Mutating a minibinder against a Mesorhizobium TfoX/Sxy protein

A phenylalanine on a loop between two strands marks this site on a TfoX/Sxy family protein from an unclassified Mesorhizobium. Nearby lie several methionines and a group of basic side chains. All structures and binding effects described here came from calculation, not experiment.

Target sequence: MVERLRAALGQRAFTEQKMFGGTCFMLNGNMLIGTSKRGLLVRVGKAAHETAAARPHARPMEMGGRAMEGYVHVAPEGTATEADLDSWLDLALAFVETLPPKSKPAKVAKKRM

Starting binder, 69 residues: QIDPFIAVLVLADSLEEMDKKERKPPLILLKEIYKELKNEEEKKQFKSFIRKKFADEEELLEEFEKLIQ

The binder met the target mainly through helices 1 and 3. Each step mutated the reference, meaning the best binder so far, and was compared with it.

Step 1. Ala7→Val, Leu11→Tyr and Glu17→Lys changed helix 1, where Ala7 and Leu11 lay against target Met63 and Glu17 paired with target Arg43. Predicted affinity fell. No reliable bound structure emerged, but a lysine facing arginine, or extra bulk beside Met63, could have been responsible.

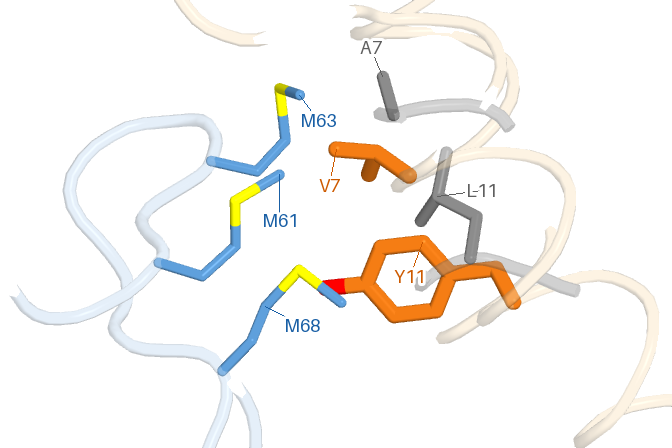
Ala7→Val and Leu11→Tyr near target Met61, Met63 and Met68, with old side chains gray, new ones orange and target residues blue. Each close-up shows one of several predicted models, with close polar atoms joined by dashes; the text goes by what most predictions agree on, which may be fewer bonds.

Step 2. Ile2→Ala shortened a loop residue resting on target Met61, Glu62 and Met63, while Val8→Leu enlarged a helix 1 contact with target Met19. Predicted affinity held level, and the reference stayed. Ala2 had no lasting contact and Leu8 still met Met19, suggesting that the packing at position 2 was dispensable.

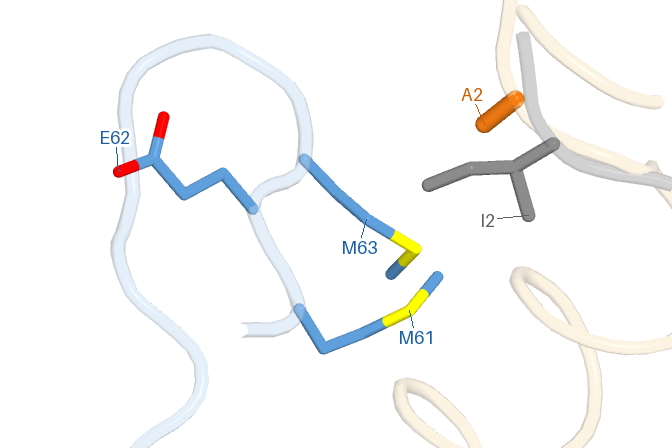
Ile2→Ala beside target Met61, Glu62 and Met63.

Step 3. Gln45→Glu added a charge in helix 3, where the glutamine touched target Met19 and hydrogen-bonded to the backbone of target Phe20. The mutation was computed to be neutral and was not kept. Glu45, similar in shape, preserved both interactions and also leaned on Phe20.

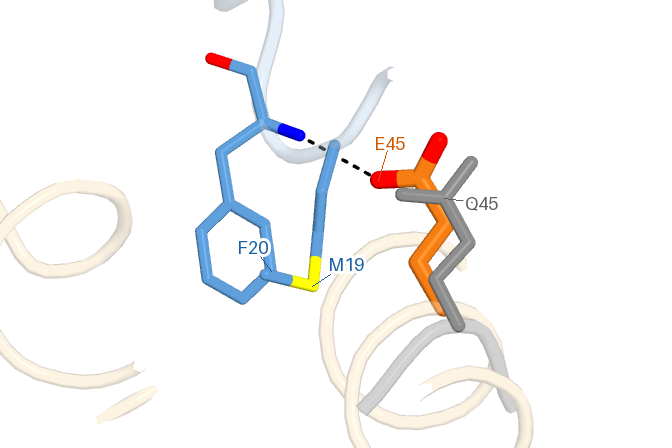
Gln45→Glu with target Met19 and Phe20.

Step 4. Phe5→Val, Gln45→His and Phe49→Asn came together. Phe5 of helix 1 had covered target Met19, Phe20 and Gly22 through Cys24; Gln45 had met Met19 and the Phe20 backbone, and Phe49 of helix 3 had touched target Gln17 and Met19. The variant was a poorer predicted binder, with uncertain placement. Removing both phenyl rings probably stripped away too much nonpolar surface.

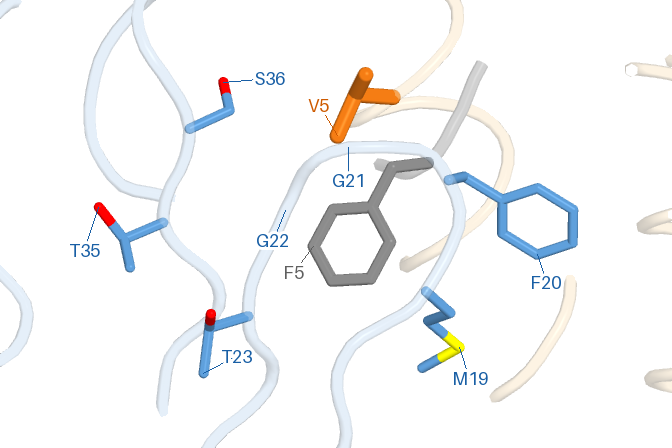
Phe5→Val among target Met19, Phe20, Gly22 and Thr23.

Step 5. Ile6→Val trimmed a helix 1 side chain lying on target Leu41 and Met61, and Ala7→Leu enlarged its neighbor against target Met63. The pair underperformed in silico and gave no trustworthy complex. Lost packing at position 6 and crowding at position 7 were both possible causes.

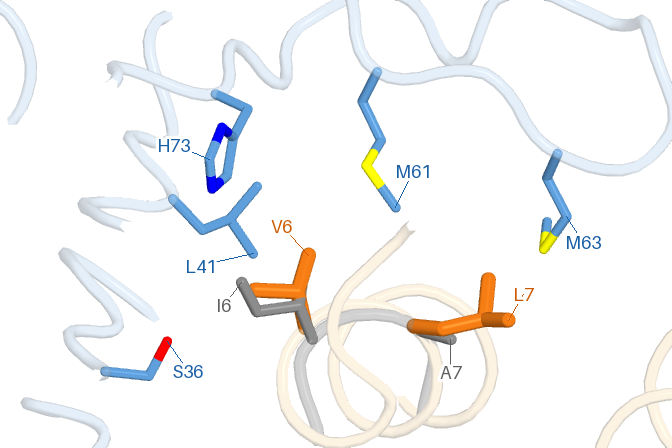
Ile6→Val and Ala7→Leu near target Leu41, Met61 and Met63.

Step 6. Asp3→Glu, Ala7→Leu and Glu42→Leu altered a loop hydrogen bond to target Ser36, the contact with target Met63, and a helix 3 contact with target Phe20, respectively. The combination was computed to be unfavorable, and its binding mode was unresolved. Enlarging Ala7 had again accompanied a loss, hinting at limited room, though it was never tested alone.

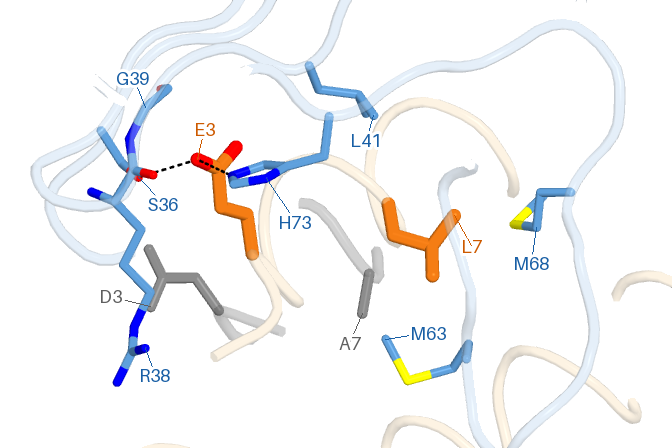
Asp3→Glu and Ala7→Leu with target Ser36, Arg38 and Met63.

Step 7. Ile2→Val shortened the contact with target Met61 through Met63. With it came Ser14→Asn in helix 1, grazing target Met68 and Tyr71, and Ala55→Asp in a loop just reaching target Lys104. This was an equivalent predicted binder, so the reference stood. Val2 retained Met61, Asn14 stayed marginal, and salt bridges formed from Asp55 to Lys104 and from binder Glu17 to target Lys102. Exposed ion pairs may gain little because water competes for them.

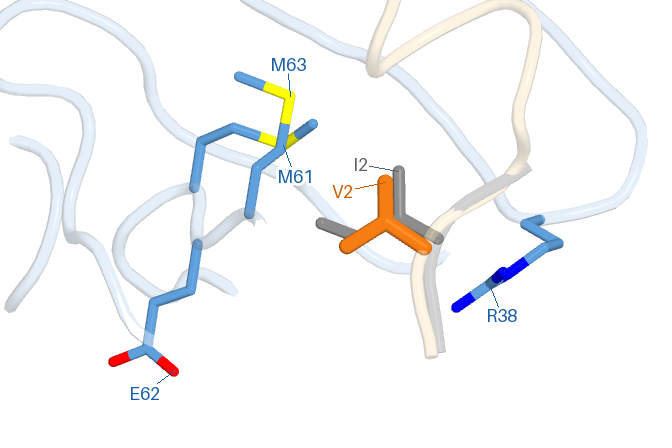
Ile2→Val beside target Arg38, Met61, Glu62 and Met63.

Step 8. Ile2→Ala returned with Glu16→Asp and Phe49→Val. Ile2 had rested on target Met61 through Met63, Glu16 of helix 1 had paired with target Lys102, and Phe49 had covered target Gln17 and Met19. Predicted affinity fell, and the binder could not be placed reliably. Since Ala2 was tolerated in step 2, the shorter acid or the missing ring seemed likelier causes.

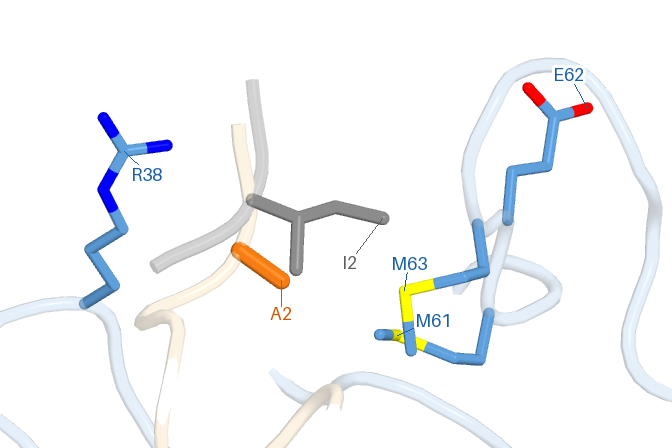
Ile2→Ala near target Arg38, Met61, Glu62 and Met63.

Step 9. Asp56→Leu replaced a loop acid that only brushed target Lys104. Predicted affinity rose sharply, and the variant became the reference. Leu56 itself merely grazed target Lys102, while the distant binder Phe5 gained target Gly34, Thr35 and Ser36. The local contacts did not explain so large a gain; the binder may have settled differently on the site.

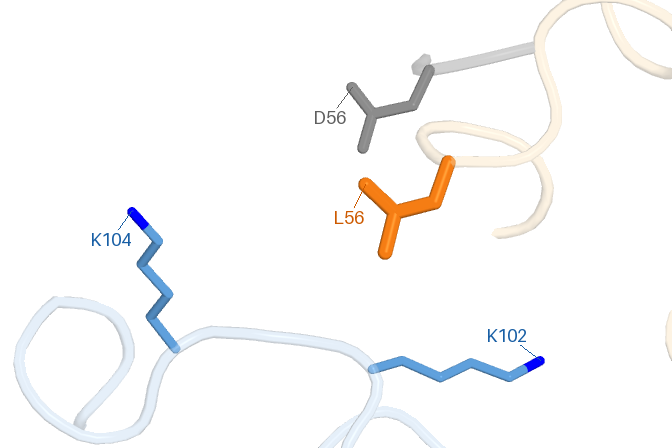
Asp56→Leu with target Lys102 and Lys104.

Step 10. Pro4→Ile, Leu9→Val and Phe49→Arg were combined. In helix 1, Pro4 had touched target Phe20, and Leu9 had sat on target Cys24, Met31 and Leu41; Phe49 had covered target Gln17 and Met19. The design was a much poorer predicted binder, without a dependable bound structure. Valine may have underfilled its hydrophobic patch, and arginine brought charge beside a methionine.

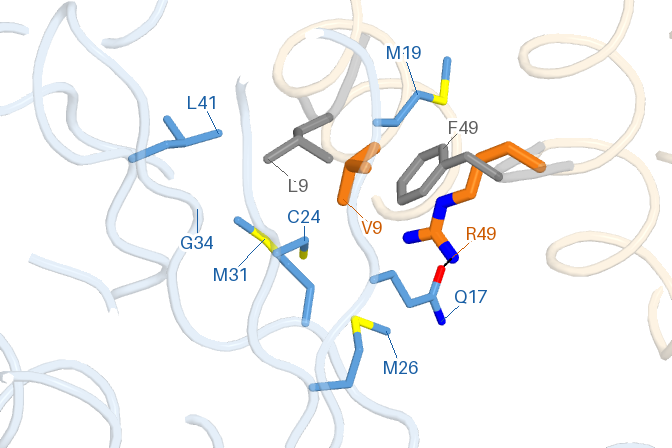
Leu9→Val and Phe49→Arg among target Gln17, Met19, Cys24, Met31 and Leu41.

Step 11. Leu29→Ala in helix 2 and Leu37→Ala in a loop cut back contacts with target Met63 and Phe20, respectively. The variant performed on a par with the reference in silico and was set aside. Ala29 lost steady contact and Ala37 only skimmed Phe20, but binder Ile33 now reached that ring. Nearby packing may have compensated.

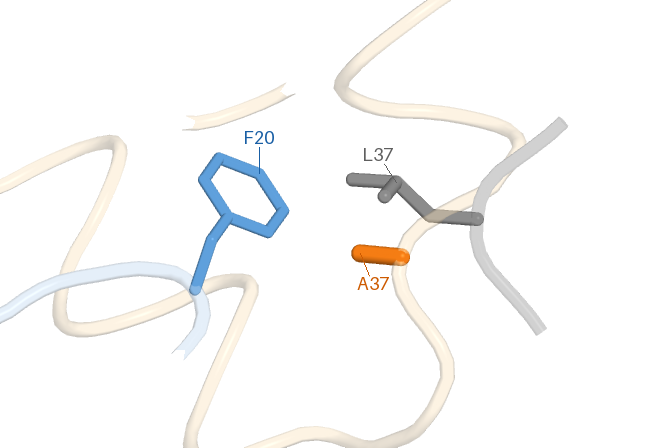
Leu37→Ala beside target Phe20.

Step 12. Val10→Ala shrank a helix 1 residue touching target Leu41, Met61, Met63, Met68 and Tyr71. Pro25→Glu changed a helix 2 position without regular target contact, and Gln45→Glu revisited target Met19 and Phe20. The trio outperformed the reference in silico and replaced it. Ala10 kept Leu41 and Met68, Glu25 stayed clear, and Glu45 held its hydrogen bond; binder Lys52 and Leu56 gained target Gln17 and Ser103, respectively. Glu45 alone had been neutral earlier, so easier seating of helix 1 or a change in helix 2 was plausible, though neither was isolated.

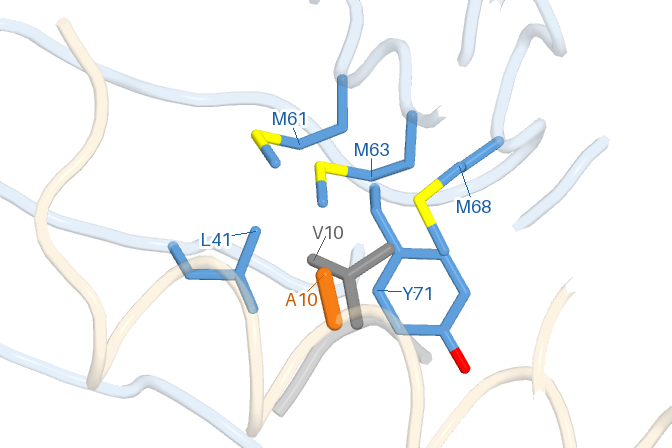
Val10→Ala among target Leu41, Met61, Met63, Met68 and Tyr71.

Step 13. Ile6→Glu, Glu17→Gln and Leu56→Glu redistributed charge. Ile6 had touched target Ser36, Leu41, Met61 and His73; Glu17 had bridged to target Arg43 and Lys102; Leu56 had lain along target Lys102 through Lys104. These mutations were computed to be unfavorable. Glu6 hydrogen-bonded to His73 but put an acid against Leu41 and Met61, Gln17 lost both salt bridges, and Glu56 kept only Ser103. Any of these could have outweighed the new bond.

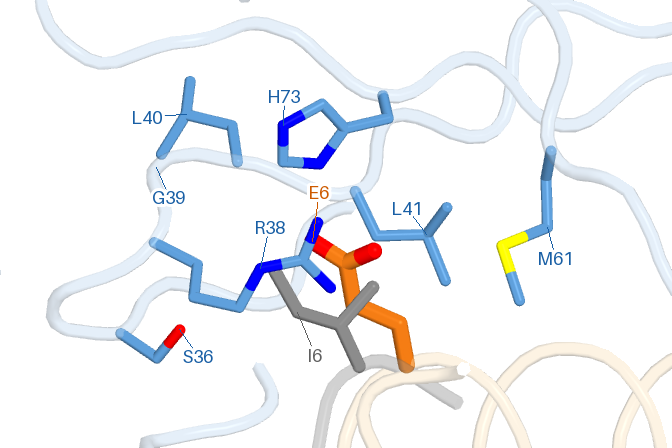
Ile6→Glu with target Ser36, Leu41, Met61 and His73.

Step 14. Leu9→Phe enlarged the residue on target Cys24, Met31 and Leu41, while Glu17→Asp shortened the partner of target Arg43 and Lys102. Predicted affinity fell steeply. Phe9 kept Cys24 but traded Met31 and Leu41 for target Gln17 and Met19, and Asp17 paired only with Arg43. Binder Pro4, Phe5 and Ile6 also lost contacts, suggesting that the ring fitted poorly and shifted helix 1.

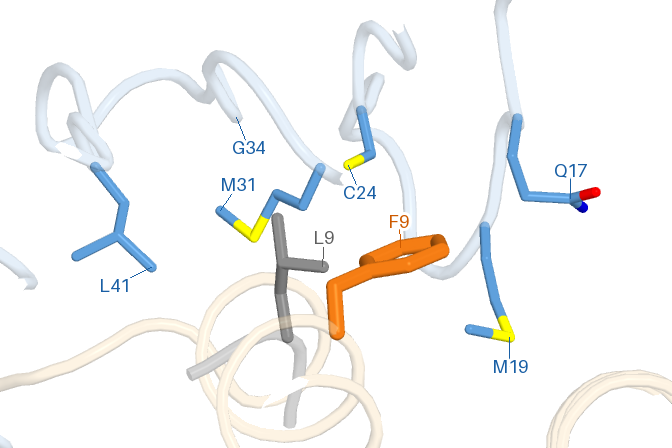
Leu9→Phe among target Gln17, Met19, Cys24, Met31 and Leu41.

Step 15. Glu42→Arg and Phe49→His changed helix 3 residues that met target Phe20 and target Gln17 and Met19, respectively. The variant underperformed badly in silico, and no credible complex was obtained. Histidine may have been too polar for Met19. Every replacement of Phe49 had accompanied a loss, although always alongside other mutations.

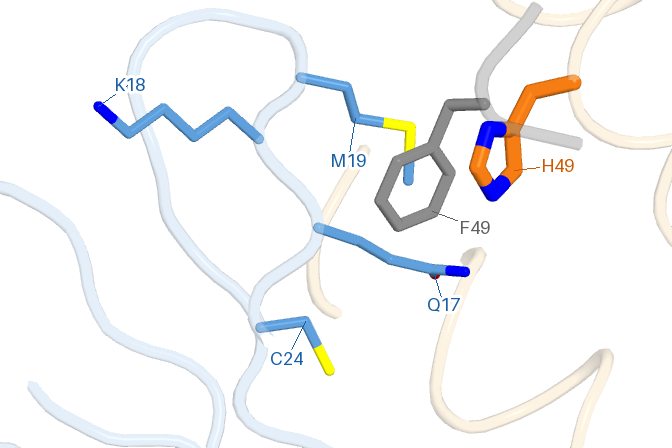
Phe49→His near target Gln17, Lys18, Met19 and Cys24.

Step 16. Phe5→Leu alone replaced the ring spread over target Met19, Gly22 through Cys24, Gly34 and Thr35. It yielded a far poorer predicted binder. Leu5 touched Met19, Phe20, Gly22 and Thr23 but no longer reached Cys24, Gly34 or Thr35, and binder Leu9 and Ala10 lost target Leu41. Glycines leave backbone exposed, and a broad, flat ring probably covered it better than a branched chain.

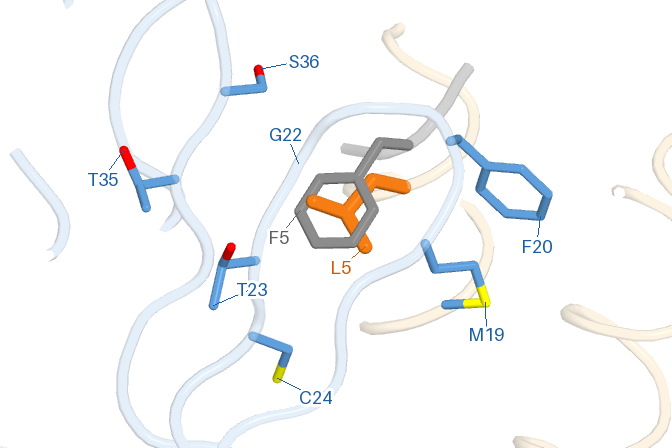
Phe5→Leu with target Met19, Phe20, Gly22, Thr23, Cys24 and Thr35.

Step 17. Glu42→Thr and Phe46→Met changed helix 3 residues that both rested on target Phe20. The variant was a better predicted binder and became the reference. Both new residues kept Phe20, and Met46 added target Met19. A flexible methionine and a small uncharged neighbor may have fitted this ridge more closely, but their contributions were not separated.

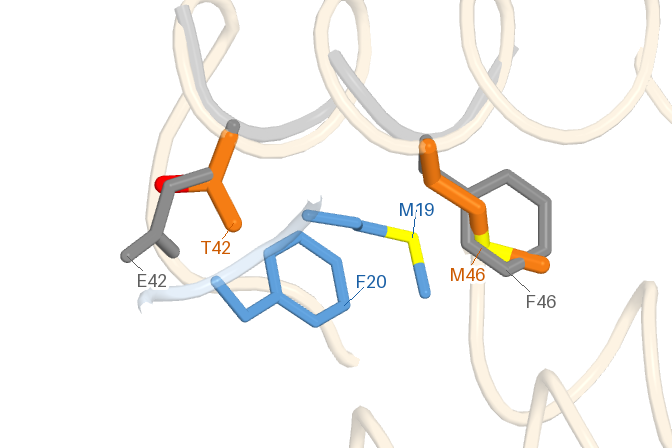
Phe46→Met and Glu42→Thr against target Met19 and Phe20.

The best design carried Val10→Ala, Pro25→Glu, Glu42→Thr, Gln45→Glu, Phe46→Met and Asp56→Leu. It was a far better predicted binder than the start, with a confidently modelled interface in which Glu25 now paired with target Arg66.

Final binder: QIDPFIAVLALADSLEEMDKKERKEPLILLKEIYKELKNEETKKEMKSFIRKKFALEEELLEEFEKLIQ

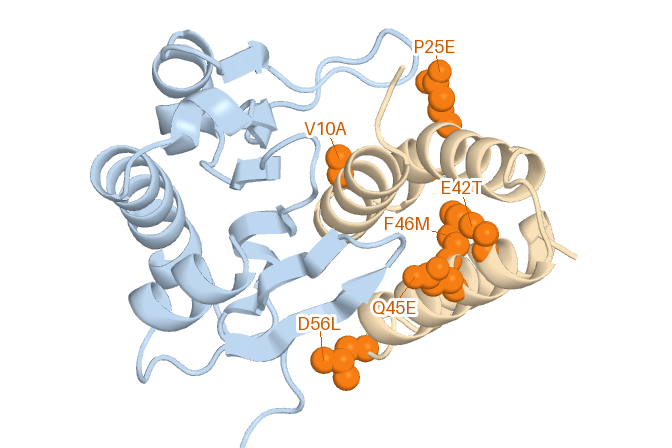
The final complex, with the target pale blue, the binder pale orange and side chains that differ from the start as orange spheres.

For this target, the predictions favored a hydrophobic face on helix 1. The clearest requirement was binder Phe5, lying across target Gly22 through Cys24, Gly34 and Thr35. Evidence from combined mutations also supported Ile6 and Leu9 against target Leu41, with small alanines at binder positions 7 and 10. On helix 3, they favored Phe49 over target Met19, and Thr42 with Met46 around target Phe20, whose backbone bonded to either glutamine or glutamate at position 45.

Toward the basic edge, the best models kept binder Asp13, which was never varied, and Glu17 facing target Arg43, but preferred leucine to an acid at binder position 56. Binder positions 2, 29 and 37 tolerated trimming. The predictions argued against shrinking Phe5 and, less directly, against resizing Leu9, enlarging Ala7, replacing Phe49 or Glu17, and placing charge on the hydrophobic patches.